# Reading the interface between an antibody Fv and an Aeromonas transposase

Target, an Aeromonas transposase (possibly one domain of it): MVQDMPVGPVCNEIAEPLREALAKASATVAEFAQVIIDRYWQEFRRKNQDQRHLPEDRRQLGRYAPNMRRHKANNKIYFVWRNYQPTRKGTRKGRILGVDIKPAKGLHYTEKQFMAYARPWEFSLIVRTERQLAALRELQEGIHKHIVHLAKCERVFEWKQQLEIDKSAIPTTPKLTEINKGEVRKTIAEYEAELSRELEIKTLDNM

Starting antibody Fv: VH: QVQLVQSGAELKKPGASVKLSCKASGYTFTEYAMSWVKQATGQGLEWIGEIYPEDGDTYYNEKFKGRATLTADKSTSTAYMELRSLRSEDSAVYFCARIEGDYVFDIWGTGTTVTVSS VL: DIQMTQSPSSLSASVGDRVTITCKASDHGVFELAWYQQKPGQAPRLLISGTSNRATGVPSRFSGSGTGKDYTLTISSLQPEDFATYYCQQLLMETLTFGGGTKVEIK

In silico complex, binder last:
Amino acid sequence: MVQDMPVGPVCNEIAEPLREALAKASATVAEFAQVIIDRYWQEFRRKNQDQRHLPEDRRQLGRYAPNMRRHKANNKIYFVWRNYQPTRKGTRKGRILGVDIKPAKGLHYTEKQFMAYARPWEFSLIVRTERQLAALRELQEGIHKHIVHLAKCERVFEWKQQLEIDKSAIPTTPKLTEINKGEVRKTIAEYEAELSRELEIKTLDNM
Amino acid sequence: QVQLVQSGAELKKPGASVKLSCKASGYTFTEYAMSWVKQATGQGLEWIGEIYPEDGDTYYNEKFKGRATLTADKSTSTAYMELRSLRSEDSAVYFCARIEGDYVFDIWGTGTTVTVSS
Amino acid sequence: DIQMTQSPSSLSASVGDRVTITCKASDHGVFELAWYQQKPGQAPRLLISGTSNRATGVPSRFSGSGTGKDYTLTISSLQPEDFATYYCQQLLMETLTFGGGTKVEIK
């Protein structure tokens, strides 16, 4: 009774709702992060605009601002700081070259990464904004790791289900009365031994 | 009178190269960067790159890097764009445009039509 | 790179109409925006720089506004000479990008 239930349909019934919940959670985290990023940019632009009337040598235009990225290959959503520095090449002053900053410590940015060029007015805003984004970044990373893990489990399960289909197609063990009908094919036991060795090897590779 | 006068129409075969010119007059050529912009028939505008005539430094749109080469001749106040390995999708009008202090294109050339036919 | 999405792609209007064209950036990295006018067979002409600053010789019926990701060109009372295609452009990033254009046609 207990061993008759097909594992594939049960796993799909569990995996599909979980996949949907993880995707929704990731999107929700991105929505919250977007509000935080938009609020930073509103203040960042306001402060820059207030200084447009000043001589160039007196302007303290903001340098750093956060951005949201989506990785094309795996759809991971992540939150980075970007350095909006003036271009120095070709004697052209003022063209902005934006360069994403790598976190100094795993997923986290440190205050030291901003100290060289952060304007006094933006430094506390950076620290407060990064505190909020860091929390969301941790959560988004955890969600993405579970999405990846679920996909891996589904692939392993599909492989095991295919093995069961292949095993059910094995010819039955020949009976004594069938010995005279010509070539004897592999017994079910021999085929099961081959499949068990193959599965054991794949299990070790997945570790 | 500030003007950018571009070379005449070009008819090319696939795989060929073309070199377009843009002669500036009425201003100090080395004080402004020069950009190049593509407009395919019935299409919008696409930035190709820019050159600073003072030192010859260049920036390119990644889409055109490796195929486009921008140069400038300070003695003739002329900017050039060479486009190599021409394809049919390179058929377009090509404009030069002067970059002004707010990083806008304040003066545009007359445009040069390039036709790439099989 | 930042993509600039203009809307509408085309519109029909009558002389005297108020026309509004929008340009949306794909991300926040747009610091300044320009608007250009192009008539058939001609080079583009600068209308607006610095989001809202009219270029020399541009009539006061043209105005620009916007911040963040959303920018607008407004023509307060359309004139016969204003039937053209309008393009936005972001200027300050390493790759300059244009909007897809908005064709303004006579109704």

The site spans a target helix carrying Trp41, Phe44, Arg45 and Arg52, strands carrying Tyr84 and Ile96, and a basic loop containing Arg88, Arg92 and Arg95. The light chain faces the helix and strands, while the heavy chain meets the loop. Numbering is sequential along each chain, without an antibody numbering scheme.

All structures and mutation effects here come from computation, not measurement. Each step is compared with the baseline, the best design so far.

## 1. Heavy-chain p.Glu50Tyr and p.Ile99Glu

This form is predicted to grip the target far less tightly and is dropped. Glu50, in CDR-H2, forms a salt bridge with target Arg95, which neutral tyrosine cannot replace. Ile99, in CDR-H3, only grazes target Arg92 and Arg95. Losing the charge pair may matter, but the variant has no reliable pose to check.

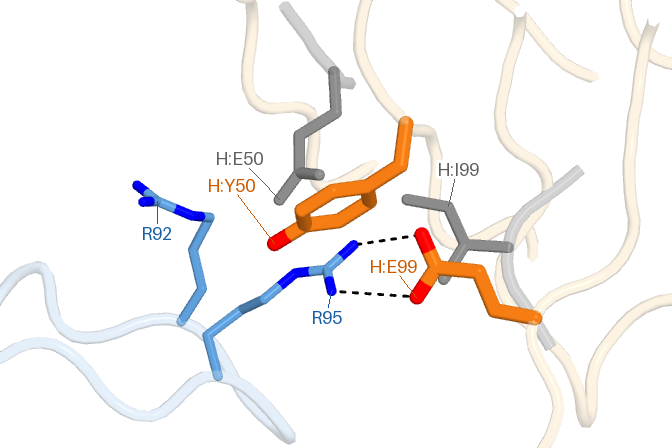
Heavy-chain p.Glu50Tyr and p.Ile99Glu near target Arg92 and Arg95, with old side chains gray, new ones orange and target residues blue. Dashes in these pictures mark polar contacts in a single prediction; the text goes by what most predictions agree on, which may be fewer bonds.

## 2. Heavy-chain p.Ile99Ala and light-chain p.Gly29Tyr

Per the model, these mutations probably lower affinity, so the baseline stays. Ile99 has little contact to lose, and CDR-L1 Gly29 just brushes target Trp41 and Tyr84. A ring replacing glycine could crowd that spot, though the variant's placement is too uncertain to tell.

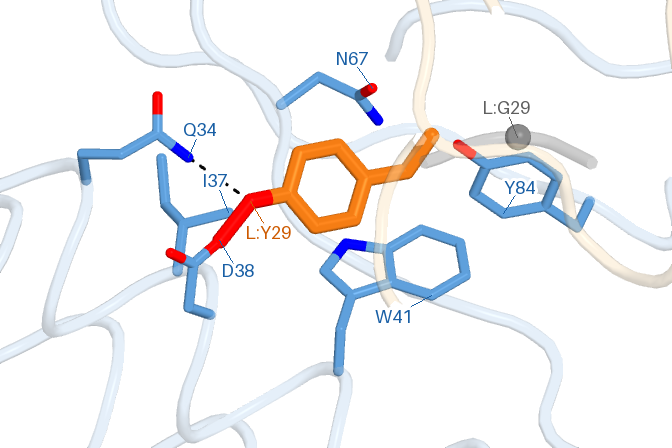
Light-chain p.Gly29Tyr near target Asp38, Trp41 and Tyr84.

## 3. Heavy-chain p.Asp57Glu and light-chain p.Leu92Gly

This binder is expected to underperform the baseline and is set aside. Asp57, in CDR-H2, has no consistent partner. Leu92, in CDR-L3, packs against target Ile96 and shares a backbone hydrogen bond with it. No dependable pose emerges, but glycine plausibly sacrifices that packing and loosens the loop.

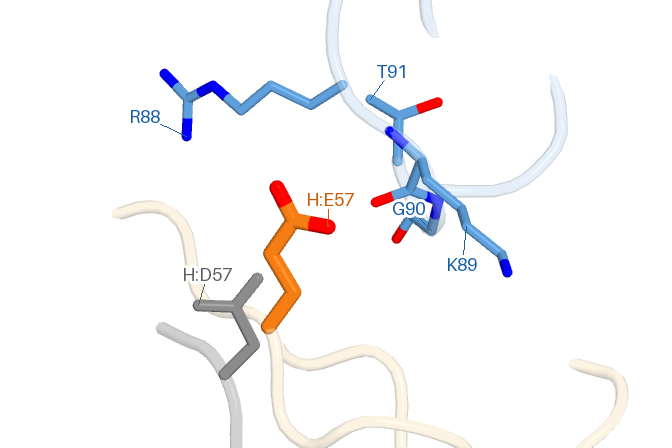
Heavy-chain p.Asp57Glu beside target Arg88 through Thr91.

## 4. Heavy-chain p.Tyr52Glu and light-chain p.Leu91Trp

With these introduced, predicted affinity falls, and neither is kept. The CDR-H2 Tyr52 ring rests on target Arg92, while CDR-L3 Leu91 hardly reaches target Arg95. Glutamate should suit a basic loop, so tryptophan's bulk is a suspect, but the new contacts are unresolved.

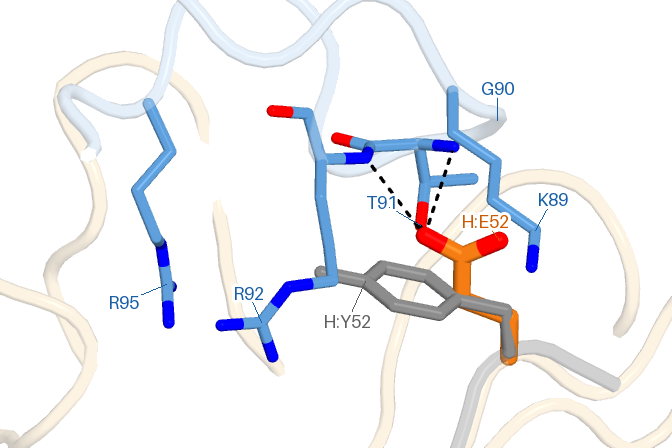
Heavy-chain p.Tyr52Glu near target Lys89, Arg92 and Arg95.

## 5. Light-chain p.His28Arg and p.Glu32Tyr

The modelled grip is much weaker, leaving the baseline unchanged. Both mutations sit in CDR-L1. His28 hydrogen-bonds to target Asp38 and lies against Trp41, and Glu32 pairs with target Arg52. The variant cannot be placed reliably. Losing either interaction could hurt, as could adding positive charge near this basic surface.

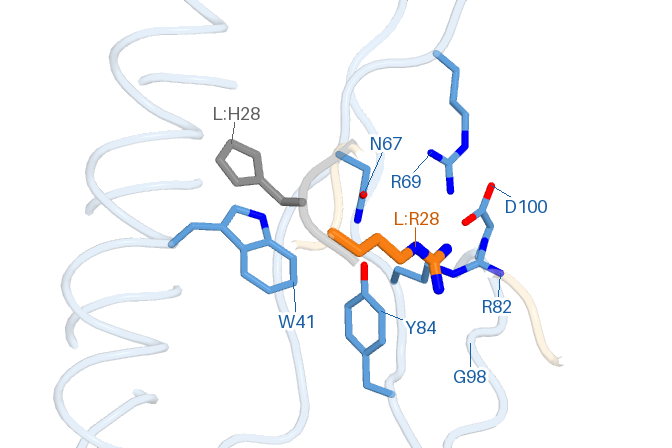
Light-chain p.His28Arg, overlaid on the earlier pose, near target Trp41, Asn67 and Arg69.

## 6. Heavy-chain p.Asp57Tyr and light-chain p.Leu96Ser

The model suggests this pair boosts affinity, and it becomes the baseline. Where Asp57 had no steady contact, Tyr57 packs against target Arg88, a natural pairing of ring and arginine. In CDR-L3, Ser96 gives up most of leucine's contact with target Arg95. Light-chain His28 also loses its backbone hydrogen bond to target Arg45. Neither mutation can be credited alone.

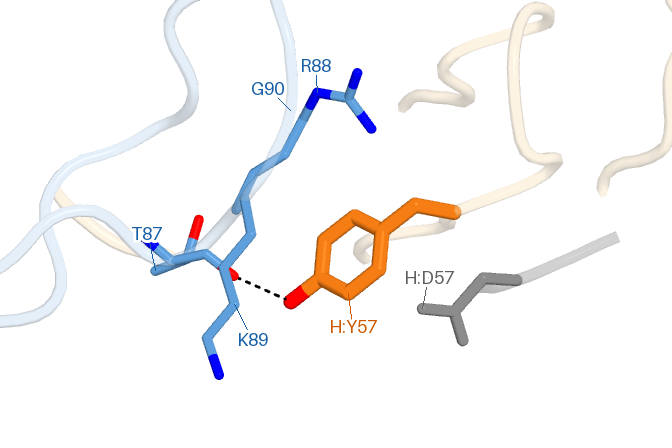
Heavy-chain p.Asp57Tyr beside target Thr87, Arg88 and Lys89.

## 7. Heavy-chain p.Tyr57Asp and p.Ile99Thr

This binder roughly matches the baseline in predicted affinity and is not adopted. Restoring Asp57 removes the packing on target Arg88, and neither isoleucine nor threonine at 99 holds a steady contact. Unless the mutations offset each other, Tyr57 is dispensable, hinting that light-chain Ser96 contributes to the previous gain.

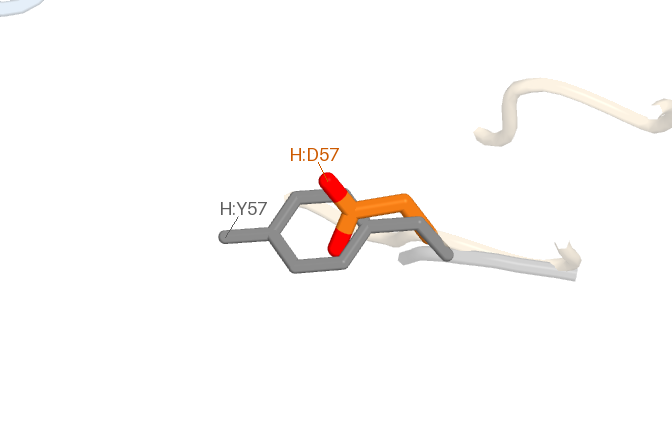
Heavy-chain p.Tyr57Asp, with the old binder overlaid on the new pose and no target residue close enough to draw.

## 8. Heavy-chain p.Tyr59Ile and light-chain p.Ser96Gln

With these in place, computed affinity holds about steady, and the baseline stands. CDR-H2 Tyr59 contacts target Thr87 and Arg95, whereas Ile59 contacts Arg95 and Leu97. Gln96 restores packing on Arg95. The pose shifts, costing heavy-chain Asp55 its salt bridge to target Arg88 but giving light-chain Met93 a backbone hydrogen bond to target Gly98. The exchanges apparently balance.

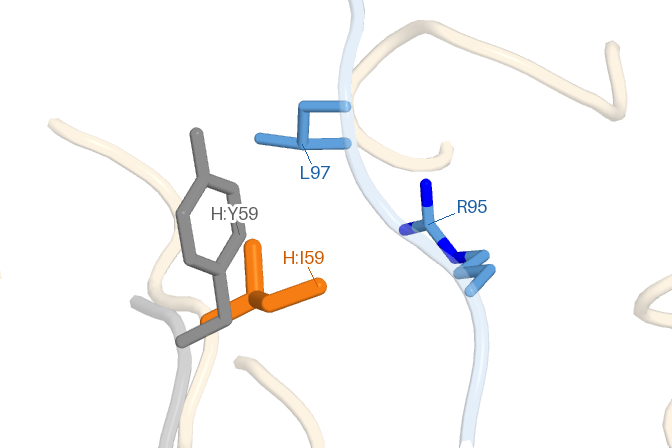
Heavy-chain p.Tyr59Ile near target Arg95 and Leu97, with the old binder overlaid on the new pose.

## 9. Heavy-chain p.Asp102Glu and light-chain p.Leu91Trp

This form is predicted to hold the target far more weakly and is discarded. CDR-H3 Asp102 has no regular partner and Leu91 only skims target Arg95, so the old contacts explain little, and no trustworthy pose results. Trp91 also appears in step 4, which strengthens the suspicion of crowding without isolating it.

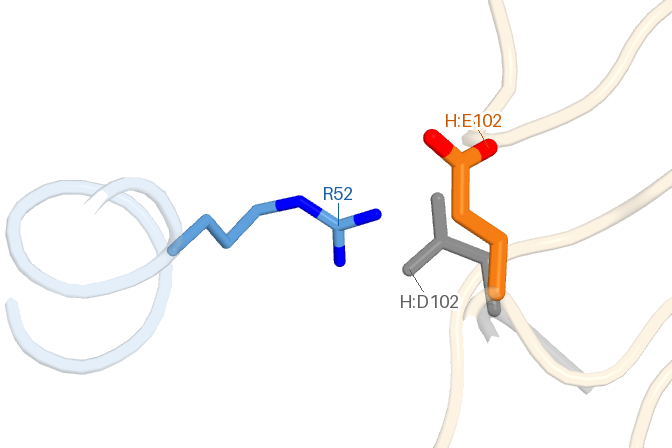
Heavy-chain p.Asp102Glu, overlaid on the earlier pose, near target Arg52.

## 10. Heavy-chain p.Tyr52Asp and p.Tyr59Asp

According to the model, these probably leave affinity about unchanged, so both tyrosines stay. Tyr52 packs against target Arg88, Arg92 and Gly94, while Asp52 forms salt bridges with Arg88 and Arg92. Asp59 trades ring packing for a salt bridge with target Arg95, as heavy-chain Glu50 loses its own. The loop seems to accept either rings or acids.

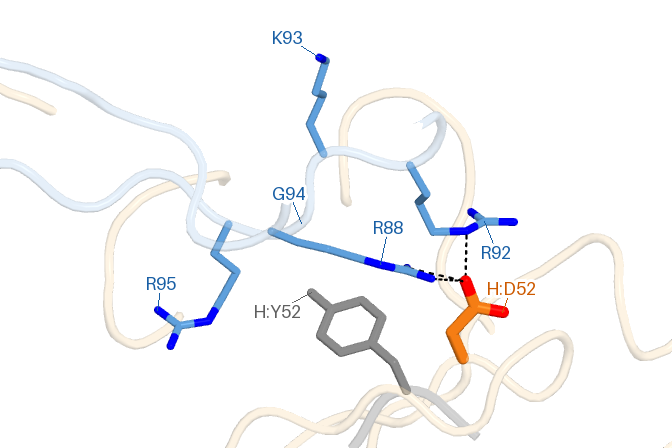
Heavy-chain p.Tyr52Asp among target Arg88, Arg92, Gly94 and Arg95.

## 11. Heavy-chain p.Asp55Tyr and light-chain p.Phe31Tyr

This binder is expected to fall far short of the baseline and goes no further. Asp55, in CDR-H2, pairs with target Arg88. Phe31, in CDR-L1, nestles among target Trp41, Phe44, Tyr84 and Ile96. That salt bridge can disappear without a net penalty (step 8), so a poorly accommodated hydroxyl at 31 is plausible, though no clear pose confirms it.

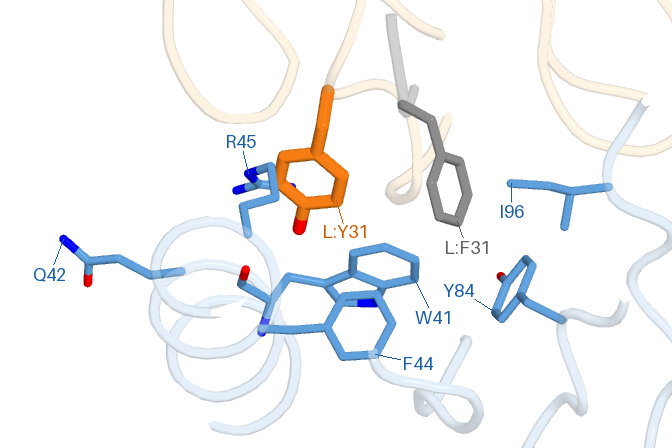
Light-chain p.Phe31Tyr, overlaid on the earlier pose, among target Trp41, Phe44, Tyr84 and Ile96.

## 12. Heavy-chain p.Tyr103Gly and light-chain p.Phe31Arg

With these introduced, predicted affinity drops sharply, and the pair is rejected. Glycine removes the CDR-H3 ring lying against target Lys93 and Gly94. Arginine would put a charge on Phe31's hydrophobic patch, beside target Arg45. Either could be costly, and the variant's pose is undetermined.

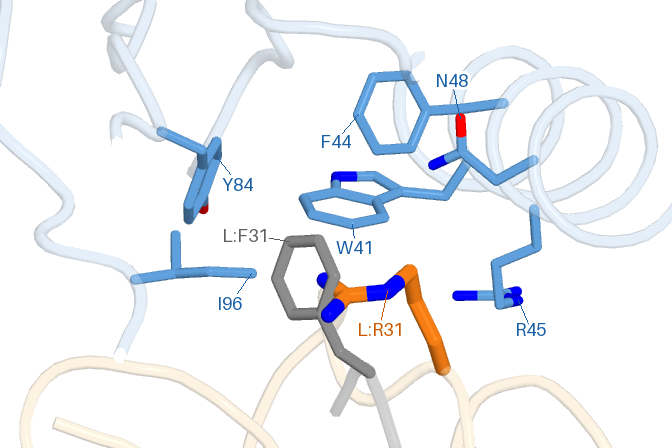
Light-chain p.Phe31Arg, overlaid on the earlier pose, near target Trp41, Phe44, Arg45 and Ile96.

## 13. Heavy-chain p.Gly101Asp and light-chain p.Val30Tyr

This form is predicted to grip much more tightly and becomes the baseline. In CDR-H3, Gly101 grazes target Arg92, and Asp101 has no steady contact. In CDR-L1, Val30 merely brushes target Arg45, but Tyr30 packs against Phe44, Tyr84 and Ile96 and hydrogen-bonds to Asn48 and the Gly62 backbone.

The pose shifts, and light-chain Phe31 leaves the hydrophobic patch for target Arg45. Tyr30 combines nonpolar packing with polar partners, making it the likelier contributor, although it is never tested alone.

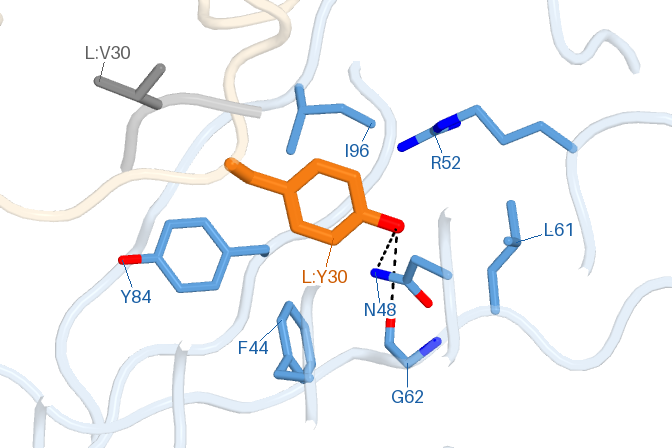
Light-chain p.Val30Tyr near target Phe44, Asn48, Gly62, Tyr84 and Ile96, with the old binder overlaid on the new pose.

## 14. Light-chain p.Phe31Leu and p.Gly50Ser

Per the model, these probably reduce affinity, so neither is retained. Phe31 packs against target Arg45 and hydrogen-bonds to it through the backbone, while Leu31 scarcely reaches it. In CDR-L2, Gly50 skims target Gln49, and Ser50 hydrogen-bonds to Arg52. Heavy-chain Tyr59 also loses contacts with target Thr87, Arg88 and Gly94. The new interactions apparently fail to compensate.

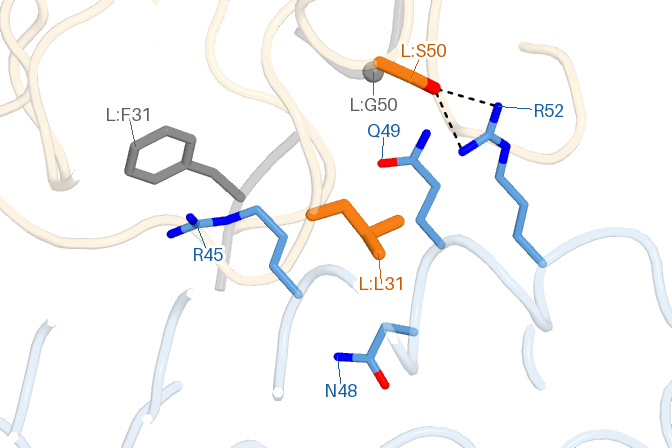
Light-chain p.Phe31Leu and p.Gly50Ser near target Arg45, Gln49 and Arg52, with the old binder overlaid on the new pose.

## What this target wants

The best design comes from step 13 and carries heavy-chain p.Asp57Tyr and p.Gly101Asp with light-chain p.Val30Tyr and p.Leu96Ser. Its predicted binding is far better than the start's, with moderate confidence in the interface.

Final sequence: VH: QVQLVQSGAELKKPGASVKLSCKASGYTFTEYAMSWVKQATGQGLEWIGEIYPEDGYTYYNEKFKGRATLTADKSTSTAYMELRSLRSEDSAVYFCARIEDDYVFDIWGTGTTVTVSS VL: DIQMTQSPSSLSASVGDRVTITCKASDHGYFELAWYQQKPGQAPRLLISGTSNRATGVPSRFSGSGTGKDYTLTISSLQPEDFATYYCQQLLMETSTFGGGTKVEIK

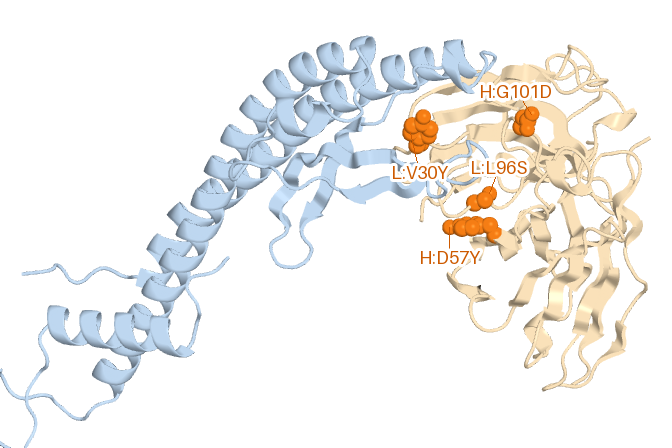
The final complex, with the target pale blue, the binder pale orange and side chains that differ from the start as orange spheres.

On the light chain, the predictions favor an aromatic ring on target Phe44, Tyr84 and Ile96, best supplied here by Tyr30, with Phe31 alongside against Arg45. They support keeping His28 at target Asp38 and Trp41, acids at 27 and 32 for target Arg69 and Arg52, and the backbone pairing of Leu92 and Glu94 with target Ile96.

On the heavy chain, they favor acids and tyrosines around target Arg88 and Arg95: Glu50, Asp55, Tyr52 and Tyr59, with some room for exchange.

The predictions argue against replacing light-chain Phe31, putting tryptophan at light-chain 91, or stripping contacting side chains down to glycine. Each warning rests on paired mutations, so the individual blame remains an inference.